# Side-chain swaps in a minibinder for a nuclear transport factor 2 family protein

The starting design is a helical minibinder of 93 residues that rests mainly on its third helix. Its target is a nuclear transport factor 2 family protein from Bacteroidota. All structures and changes in binding described here are predictions, not measurements.

Target sequence: METQVKNQEVESFNEYTAIAEALQPYLDAARTGNGSGMRSVWFDHAHIVGSLDGNFINVDAQAFANFIDEVGGSPNVQARIVSIDYAGRAASARVEFLDWGGVRYTDFFVLYKQDGQWKISGKVYDSHDRN

Starting binder sequence: MTPDEIIERLIELFASGTAVANQEESLRLNRELKAKALPRPKSEEVPSELIYAISAIVRFAFILEVGEPKNKDELAAQIVEALQALRDARRRN

Here is the predicted structure of the unmutated complex.
């Protein structure tokens, strides 16, 4: 009983860490502009729905990676993982961005753990006025 | 073209309302501006005005590619403002 409980607590701690690590290449891409370099953290089917400058966006992860490559880096961007939840192989996360190309974003991610690795299945986001 | 000439041409395209009709030119000029106006990789001082203008132009093009912008004129005006701020910042230096 105690050994099993301790193993479950370590696994839970490790899962939060693993989910945060899975998000990190995307957060780095905002700073560096390396959209193609973060592509592998998304499933092939992954999709993005959101709002950009008051317009509806509905694209796949490849189109989004290409967009990041085209914009380039935002060296002063600030990103914060505000929350992570998981249950079994499913997870969600919220990330806040300041000064990504002069824009503030709120991103909600959904993730799935496949073959021992967390990957992003989708993002829904809103963009806010300048900052 | 020089960075300042590129900035003036981009202002002309967006201010005249012809950026949509000339989208390939605006994107090509935006890439050229990025290539010519960004500091070398060793510099940590990248002008915010440059990032804001380049990014706004890319967002405009992305929205046109994947959707139908409801506010093209407003976005174009914001791009002109960002380009003018960049021009002013470059003139101070």
């Amino acid at each position: 009983m105690e050994t099993q409980v301790k193993n479950q607590e370590v696994e839970s701690f490790n899962e939060y860490t693993a989910i945060a690590e899975a998000l990190q290449p995307y957060l780095d891409a905002a700073r560096t502009g390396n959209g193609s370099g973060m592509r592998s953290v998304w499933f092939d089917h992954a999709h993005i729905v959101g709002s950009l400058d008051g317009n509806f966006i509905n694209v796949d992860a490849q189109a989004f990676a290409n967009f990041i490559d085209e914009v380039g880096g935002s060296p002063n961007v600030q990103a914060r993982i505000v929350s992570i939840d998981y249950a079994g192989r499913a997870a969600s996360a919220r990330v806040e961005f300041l000064d990504w190309g002069g824009v503030r974003y709120t991103d909600f991610f959904v993730l799935y753990k496949q073959d021992g690795q967390w990957k992003i299945s989708g993002k829904v986001y809103d963009s806010h006025d300048r900052n | 073209m020089t960075p300042d000439e590129i900035i003036e041409r981009l202002i002309e395209l967006f201010a005249s309302g012809t950026a949509v009709a000339n989208q390939e030119e605006s994107l090509r000029l935006n890439r050229e501006l990025k290539a010519k106006a960004l500091p070398r990789p060793k510099s940590e001082e990248v002008p915010s005005e440059l990032i804001y203008a380049i990014s706004a132009i890319v967002r405009f093009a992305f929205i046109l590619e994947v959707g139908e912008p409801k506010n093209k004129d407003e976005l174009a005006a914001q791009i002109v403002e960002a380009l003018q701020a960049l021009r002013d910042a470059r003139r101070r230096n």

Along helix 3, the binder's Phe62 lies against a hydrophobic patch of target Leu52, Ile57, Val59 and Phe67. Binder Arg59 forms a salt bridge with target Asp53, and binder Tyr52 covers target Gly101 and Gly102. On either flank, the binder's Arg31 and Lys34 engage target Glu70, and its Asn71 hydrogen-bonds to target Asp53 and Asn55. Each variant is made from and compared with the best design so far, called the parent.

## 1. I51L

I51L in the binder is predicted to leave binding about as it is. Ile51, in helix 3, packs against target Pro75, whereas leucine only grazes that residue and the nearby glycines. The hydrogen bond to the backbone of target Gly101 passes from binder Arg59 to Ser55. A close fit at position 51 seems dispensable, and the parent stays.

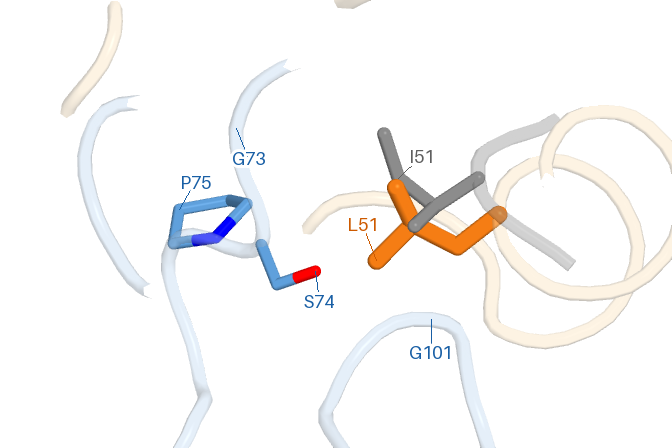
I51L beside target Gly73, Pro75 and Gly101, with the old side chain gray, the new one orange and target residues blue. In every panel, a dashed line is a polar contact in that particular model; the description keeps to bonds found in a majority of the models.

## 2. V58P and F62Y

With V58P and F62Y, predicted binding moves neither up nor down. In helix 3, proline keeps valine's contacts with target Glu70 and Val71 but loses Phe67. Tyrosine stays on the target's hydrophobic patch, though it leaves Val59. The retained aromatic ring may explain the tolerance, but the two effects cannot be separated. Neither swap is kept.

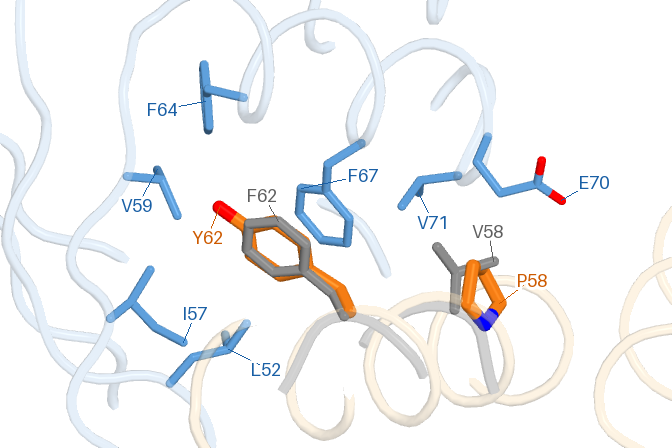
V58P and F62Y with target Leu52, Ile57, Phe67, Glu70 and Val71.

## 3. Y52E and E68W

The Y52E and E68W form is predicted to grip the target far less tightly. In the parent, Tyr52 covers target Gly101 and Gly102, while the binder's loop residue Glu68 only brushes target Asn55. The variant cannot be placed reliably on the target. A carboxylate is probably a poor substitute for a ring lying on exposed backbone, but the bulky tryptophan may also contribute. Both swaps are dropped.

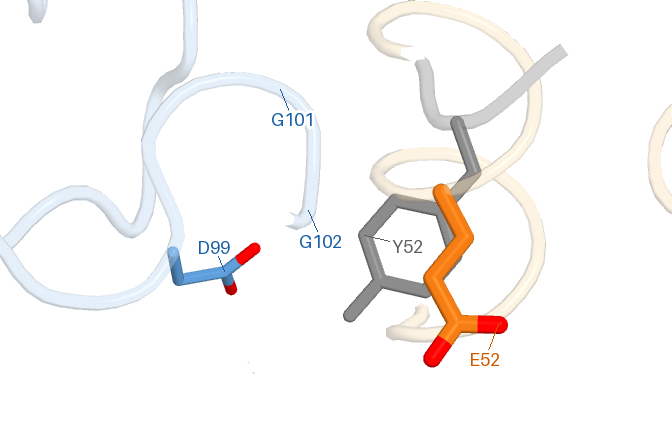
Y52E, laid onto the parent's pose, near target Asp99, Gly101 and Gly102.

## 4. R59K

The R59K variant's predicted affinity decreases. Lysine keeps the salt bridge with target Asp53 and the packing on Leu52 and Phe67, but no longer packs on Asp53 or bonds to the Gly101 backbone. Charge alone is evidently insufficient here, perhaps because arginine's broad, flat guanidinium group can pack and donate several hydrogen bonds at once. Arg59 stays.

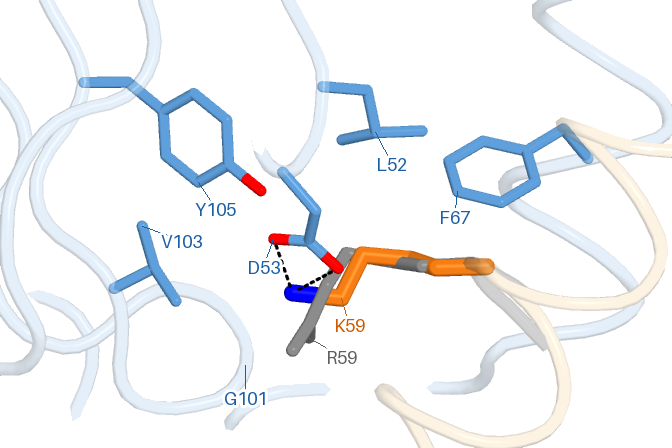
R59K among target Leu52, Asp53, Phe67 and Gly101.

## 5. L27K

With L27K, the binder is expected to bind about as strongly as the parent. Leu27, in helix 2, is at the fringe of target Glu70, and lysine makes no lasting contact. The opposite charges apparently do not pair, and the swap is not kept.

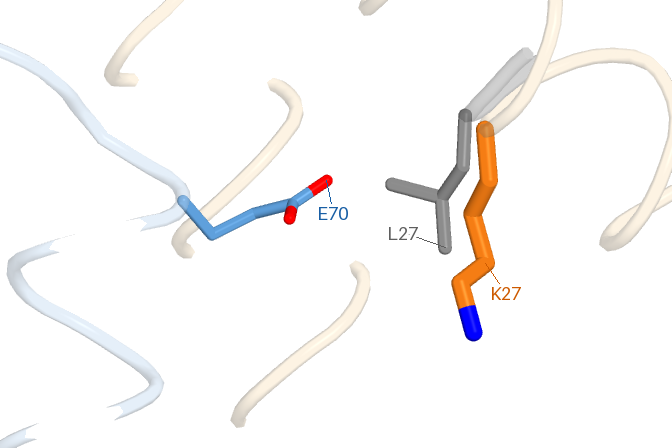
L27K near target Glu70.

## 6. V66Q

Modelling V66Q gives improved binding. Val66, at the end of helix 3, packs on target Val59, whereas glutamine hydrogen-bonds to the backbone of target Asn58. Binder Lys70 loses its backbone bond to target Asn55. The longer, polar side chain probably helps by reaching a backbone group on the target's strand, which valine cannot bond to. This variant becomes the parent.

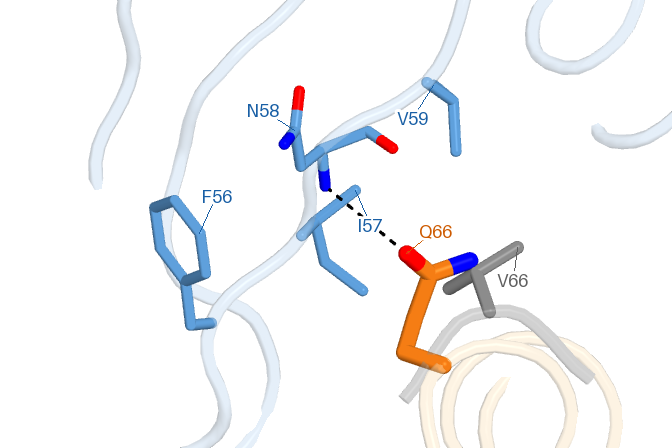
V66Q beside the target strand from Phe56 to Val59.

## 7. I51V and V58A

Together, I51V and V58A are predicted to strengthen binding. Both shorten side chains in helix 3. Val51 only skims the target loop around Pro75, and Ala58 keeps target Glu70 and Val71 while giving up Phe67. Added contacts therefore do not explain the gain. Smaller residues may let the helix settle more comfortably, although neither swap can be credited alone. Both pass into the new parent.

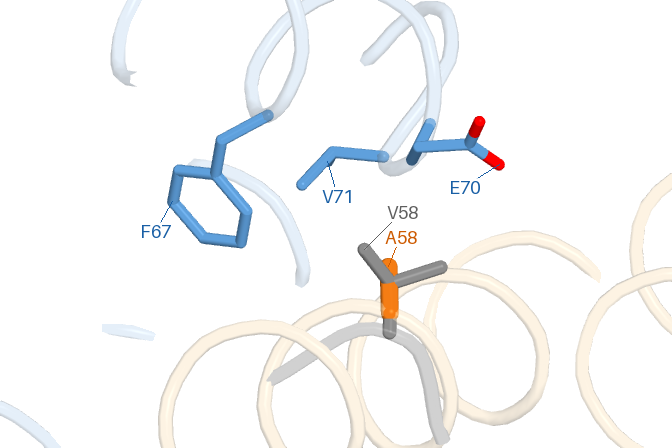
V58A facing target Phe67, Glu70 and Val71.

## 8. I63Y and P69Q

For I63Y and P69Q, the predicted direction of binding is sharply downward. Ile63 packs on target Leu52, Asp53 and Asn55. Tyrosine trades the Leu52 packing for hydrogen bonds to that residue's backbone and to Asp53, and also reaches Ile57. In the binder's loop, Gln69 loses proline's faint contact with target Asn55.

Further along, binder Tyr52 shifts from the target's glycines to Arg130, and binder Ser55 loses its bond to target Gly101. The larger ring may displace the helix, or removing proline may loosen the loop. Neither swap is retained.

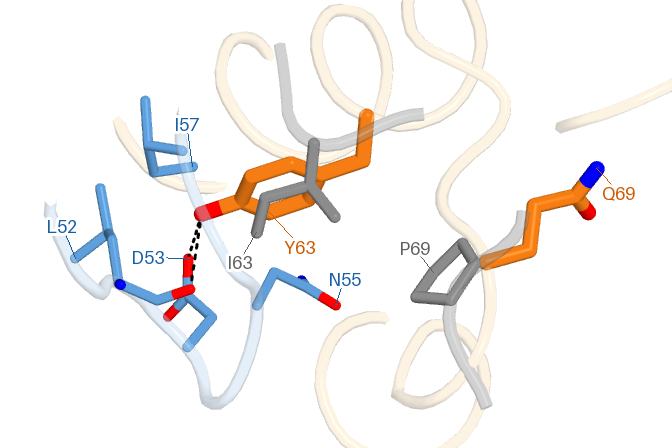
I63Y and P69Q with target Leu52, Asp53, Asn55 and Ile57.

## 9. Y52N and L75Y

The Y52N and L75Y form has a much looser predicted grip. Asparagine scarcely reaches target Gly101 and Gly102, which Tyr52 covered. In helix 4, Tyr75 keeps leucine's packing on target Asp53 and adds a hydrogen bond, but binder Arg59 and Ile63 stop packing on that aspartate. Either the missing ring at 52 or crowding around Asp53 could be responsible. The parent stands.

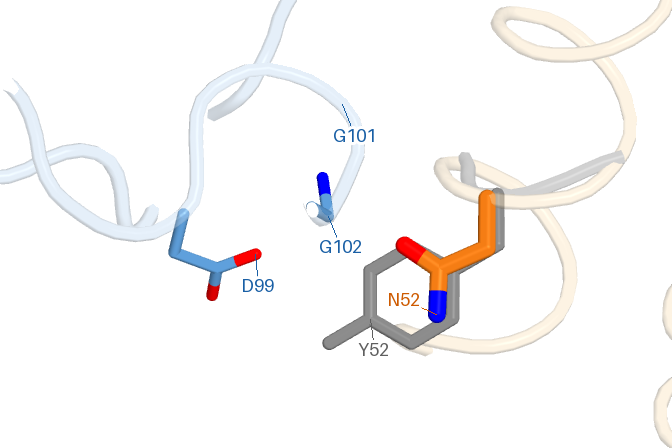
Y52N near target Asp99, Gly101 and Gly102.

## 10. K34R

The K34R variant's computed affinity is essentially maintained. In the parent, Lys34 of helix 2 bonds to the backbone of target Asp69, and arginine bonds to that of Glu70 instead. Either long, basic side chain seems able to serve the carbonyls at the end of this target helix. Lysine is retained.

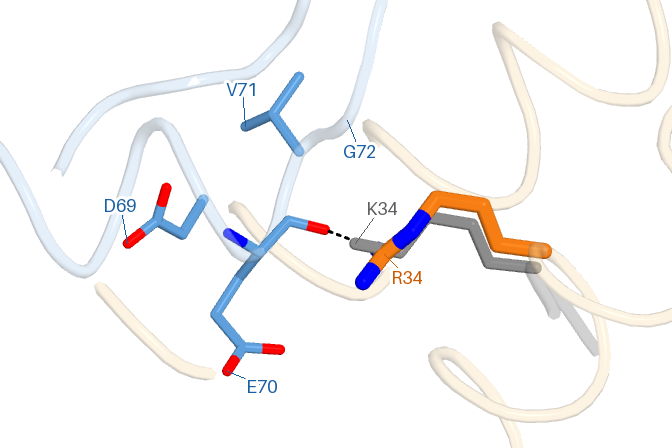
K34R beside target residues Asp69 to Gly72.

## 11. K34N and A58Y

With K34N and A58Y, the binder is expected to bind far more weakly than the parent. Asn34 bonds to the backbone of target Val71 instead of Asp69, and Tyr58 packs on Glu70 and Val71 as alanine did. Binder Arg59, however, loses target Phe67 and Gly101, and binder Tyr52 also leaves Gly101. Tyrosine at 58 may wedge the helices apart, though the lost charge at 34 could also matter. Both swaps are discarded.

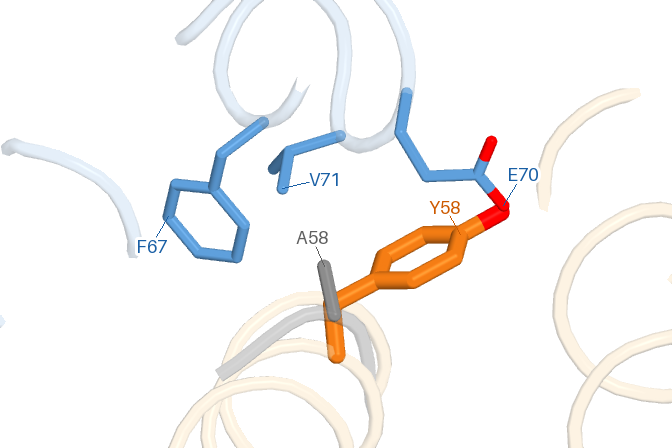
A58Y facing target Phe67, Glu70 and Val71.

## 12. I54V

Modelling I54V gives essentially unaltered binding. Both side chains at this helix 3 position make only glancing contact with target Glu70 and Val71, so the missing methyl group probably contributed little. The parent is unchanged.

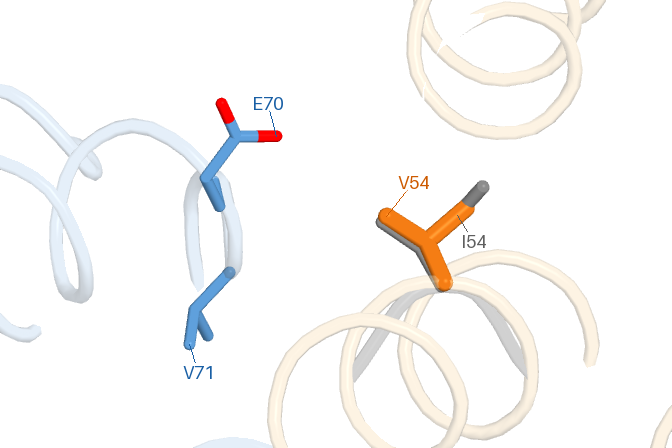
I54V near target Glu70 and Val71.

## 13. N71V

N71V in the binder is predicted to weaken binding. From the loop after helix 3, Asn71 hydrogen-bonds to target Asn55 and the backbone of Asp53. Valine's side chain can form neither bond and only brushes Asn55. A restored backbone bond from binder Lys70 to target Asn55 does not compensate, suggesting that this polar turn needs a polar partner. Asn71 stays.

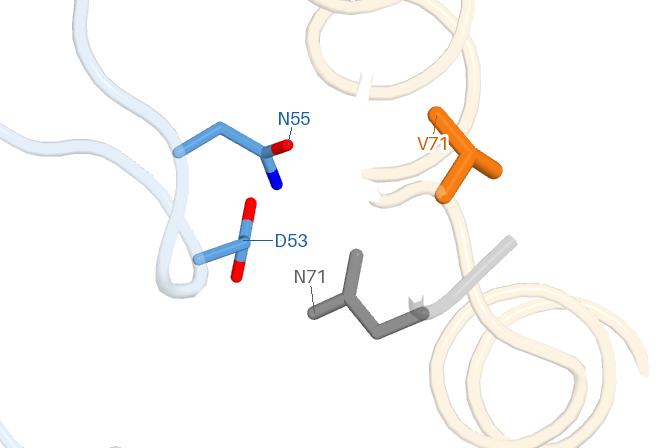
N71V beside target Asp53 and Asn55.

## 14. P47Q

For P47Q, predicted binding moves upward. Pro47, at the start of helix 3, has no stable contact, whereas glutamine packs on target Pro75 in place of binder Val46. The binder's Glu49 gains a salt bridge with target Arg130, and its Tyr52 moves from target Gly101 toward that arginine. Binder Val51 now packs on Gly101, while Arg59 loses its bond there.

The gain may reflect this resettling of the helix as a whole, since the same salt bridge appeared in the much poorer I63Y and P69Q variant. P47Q is carried forward.

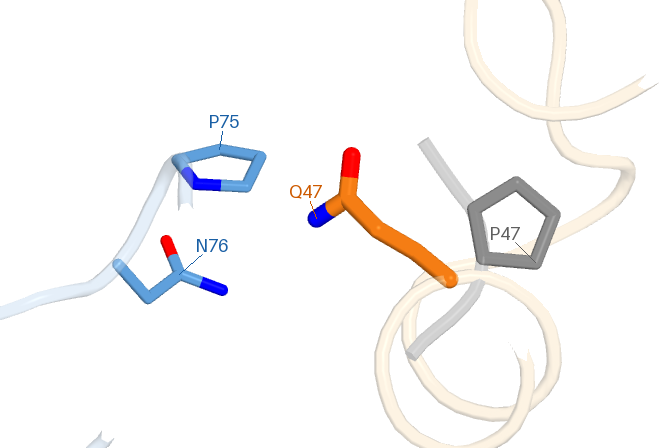
P47Q beside target Pro75 and Asn76.

## 15. F62Y

The F62Y form is predicted to grip the target about as tightly as the parent. Tested alone here, tyrosine matches phenylalanine's packing on target Leu52, Ile57, Val59, Phe64 and Phe67. The ring appears to do the work, with the hydroxyl tolerated but unhelpful. Phe62 is retained.

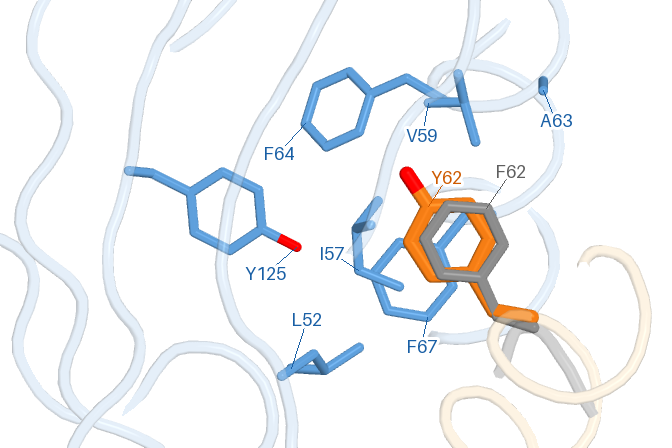
F62Y among target Leu52, Ile57, Val59, Phe64 and Phe67.

## 16. I54T

The I54T variant's predicted affinity holds roughly level. Threonine loses isoleucine's marginal contact with target Glu70 and Val71. Small changes elsewhere, including a bond from binder Gln47 to target Asn76, bring no net benefit. As with valine, position 54 appears peripheral, and the swap is not adopted.

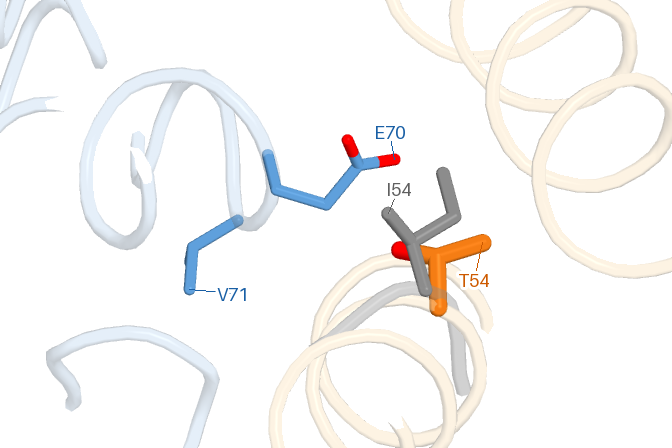
I54T near target Glu70 and Val71.

## 17. Y52F and F62R

With Y52F and F62R, the binder is expected to bind far more weakly. In the parent, Tyr52 rests on target Gly102 and Arg130, and Phe62 fills the hydrophobic patch. No dependable pose emerges for the variant. Placing a charge among nonpolar side chains is the likelier cause, but the loss of the Tyr52 hydroxyl is not tested separately. Both swaps are dropped.

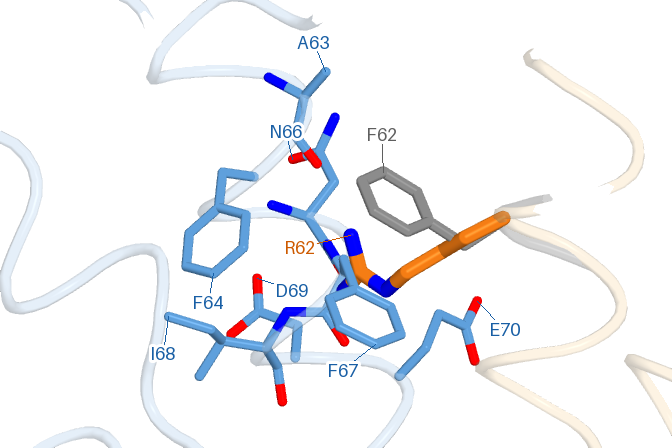
F62R, laid onto the parent's pose, near target Ala63, Phe64 and Phe67.

## 18. L27F

Modelling L27F gives much the same binding as the parent. Phenylalanine loses leucine's slight contact with target Glu70 and finds no steady replacement. Like lysine, it probably lies too far out to contribute, and the swap is not kept.

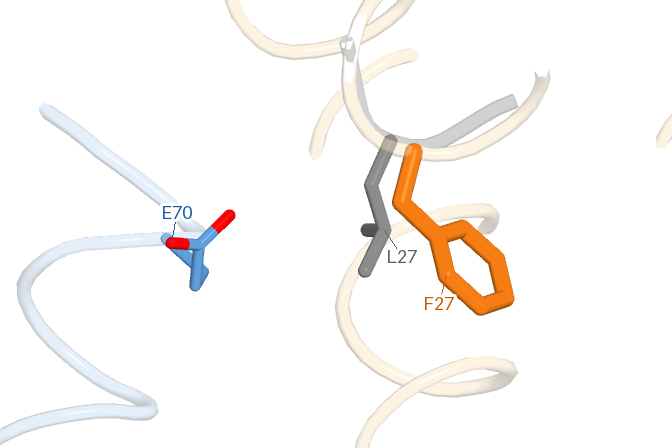
L27F near target Glu70.

## The final design and what the target favors

The best design is the parent established in variant 14, carrying P47Q, I51V, V58A and V66Q. It is predicted to bind far better than the starting design, and its interface is modelled with confidence.

Final binder sequence: MTPDEIIERLIELFASGTAVANQEESLRLNRELKAKALPRPKSEEVQSELVYAISAIARFAFILEQGEPKNKDELAAQIVEALQALRDARRRN

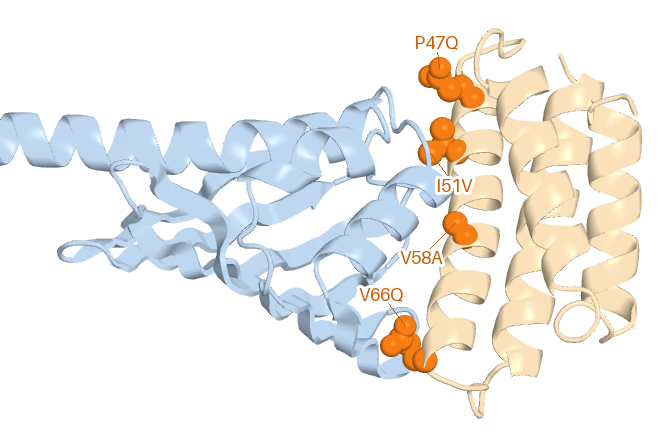
The final complex, with the target pale blue, the binder pale orange and side chains that differ from the start as orange spheres.

The predictions favor an aromatic ring, phenylalanine or tyrosine, at binder position 62, against the target's hydrophobic patch around Leu52 and Phe67. They prefer arginine to lysine at binder position 59, opposite target Asp53, and asparagine to valine at 71, where it bonds to the target's Asp53–Asn55 turn. Tyrosine at binder position 52 also seems worth preserving: every variant replacing it fares far worse, although each carries a second swap.

Around this core, the predictions favor small side chains at binder positions 51 and 58, tested as a pair, and glutamine at 47 and 66. The backbone bond made by Gln66 is not among the final design's steady contacts, so its role is less certain. Lysine and arginine serve equally at binder position 34, while 27 and 54 are indifferent to the swaps tried.

On the evidence of paired swaps, the changes to avoid are a charge at binder position 62 and bulky rings at 58, 63 or 75. The tyrosines at 63 and 75 both add hydrogen bonds in variants with much weaker predicted binding, suggesting that a new bond is worth little if the packing of helix 3 is disturbed.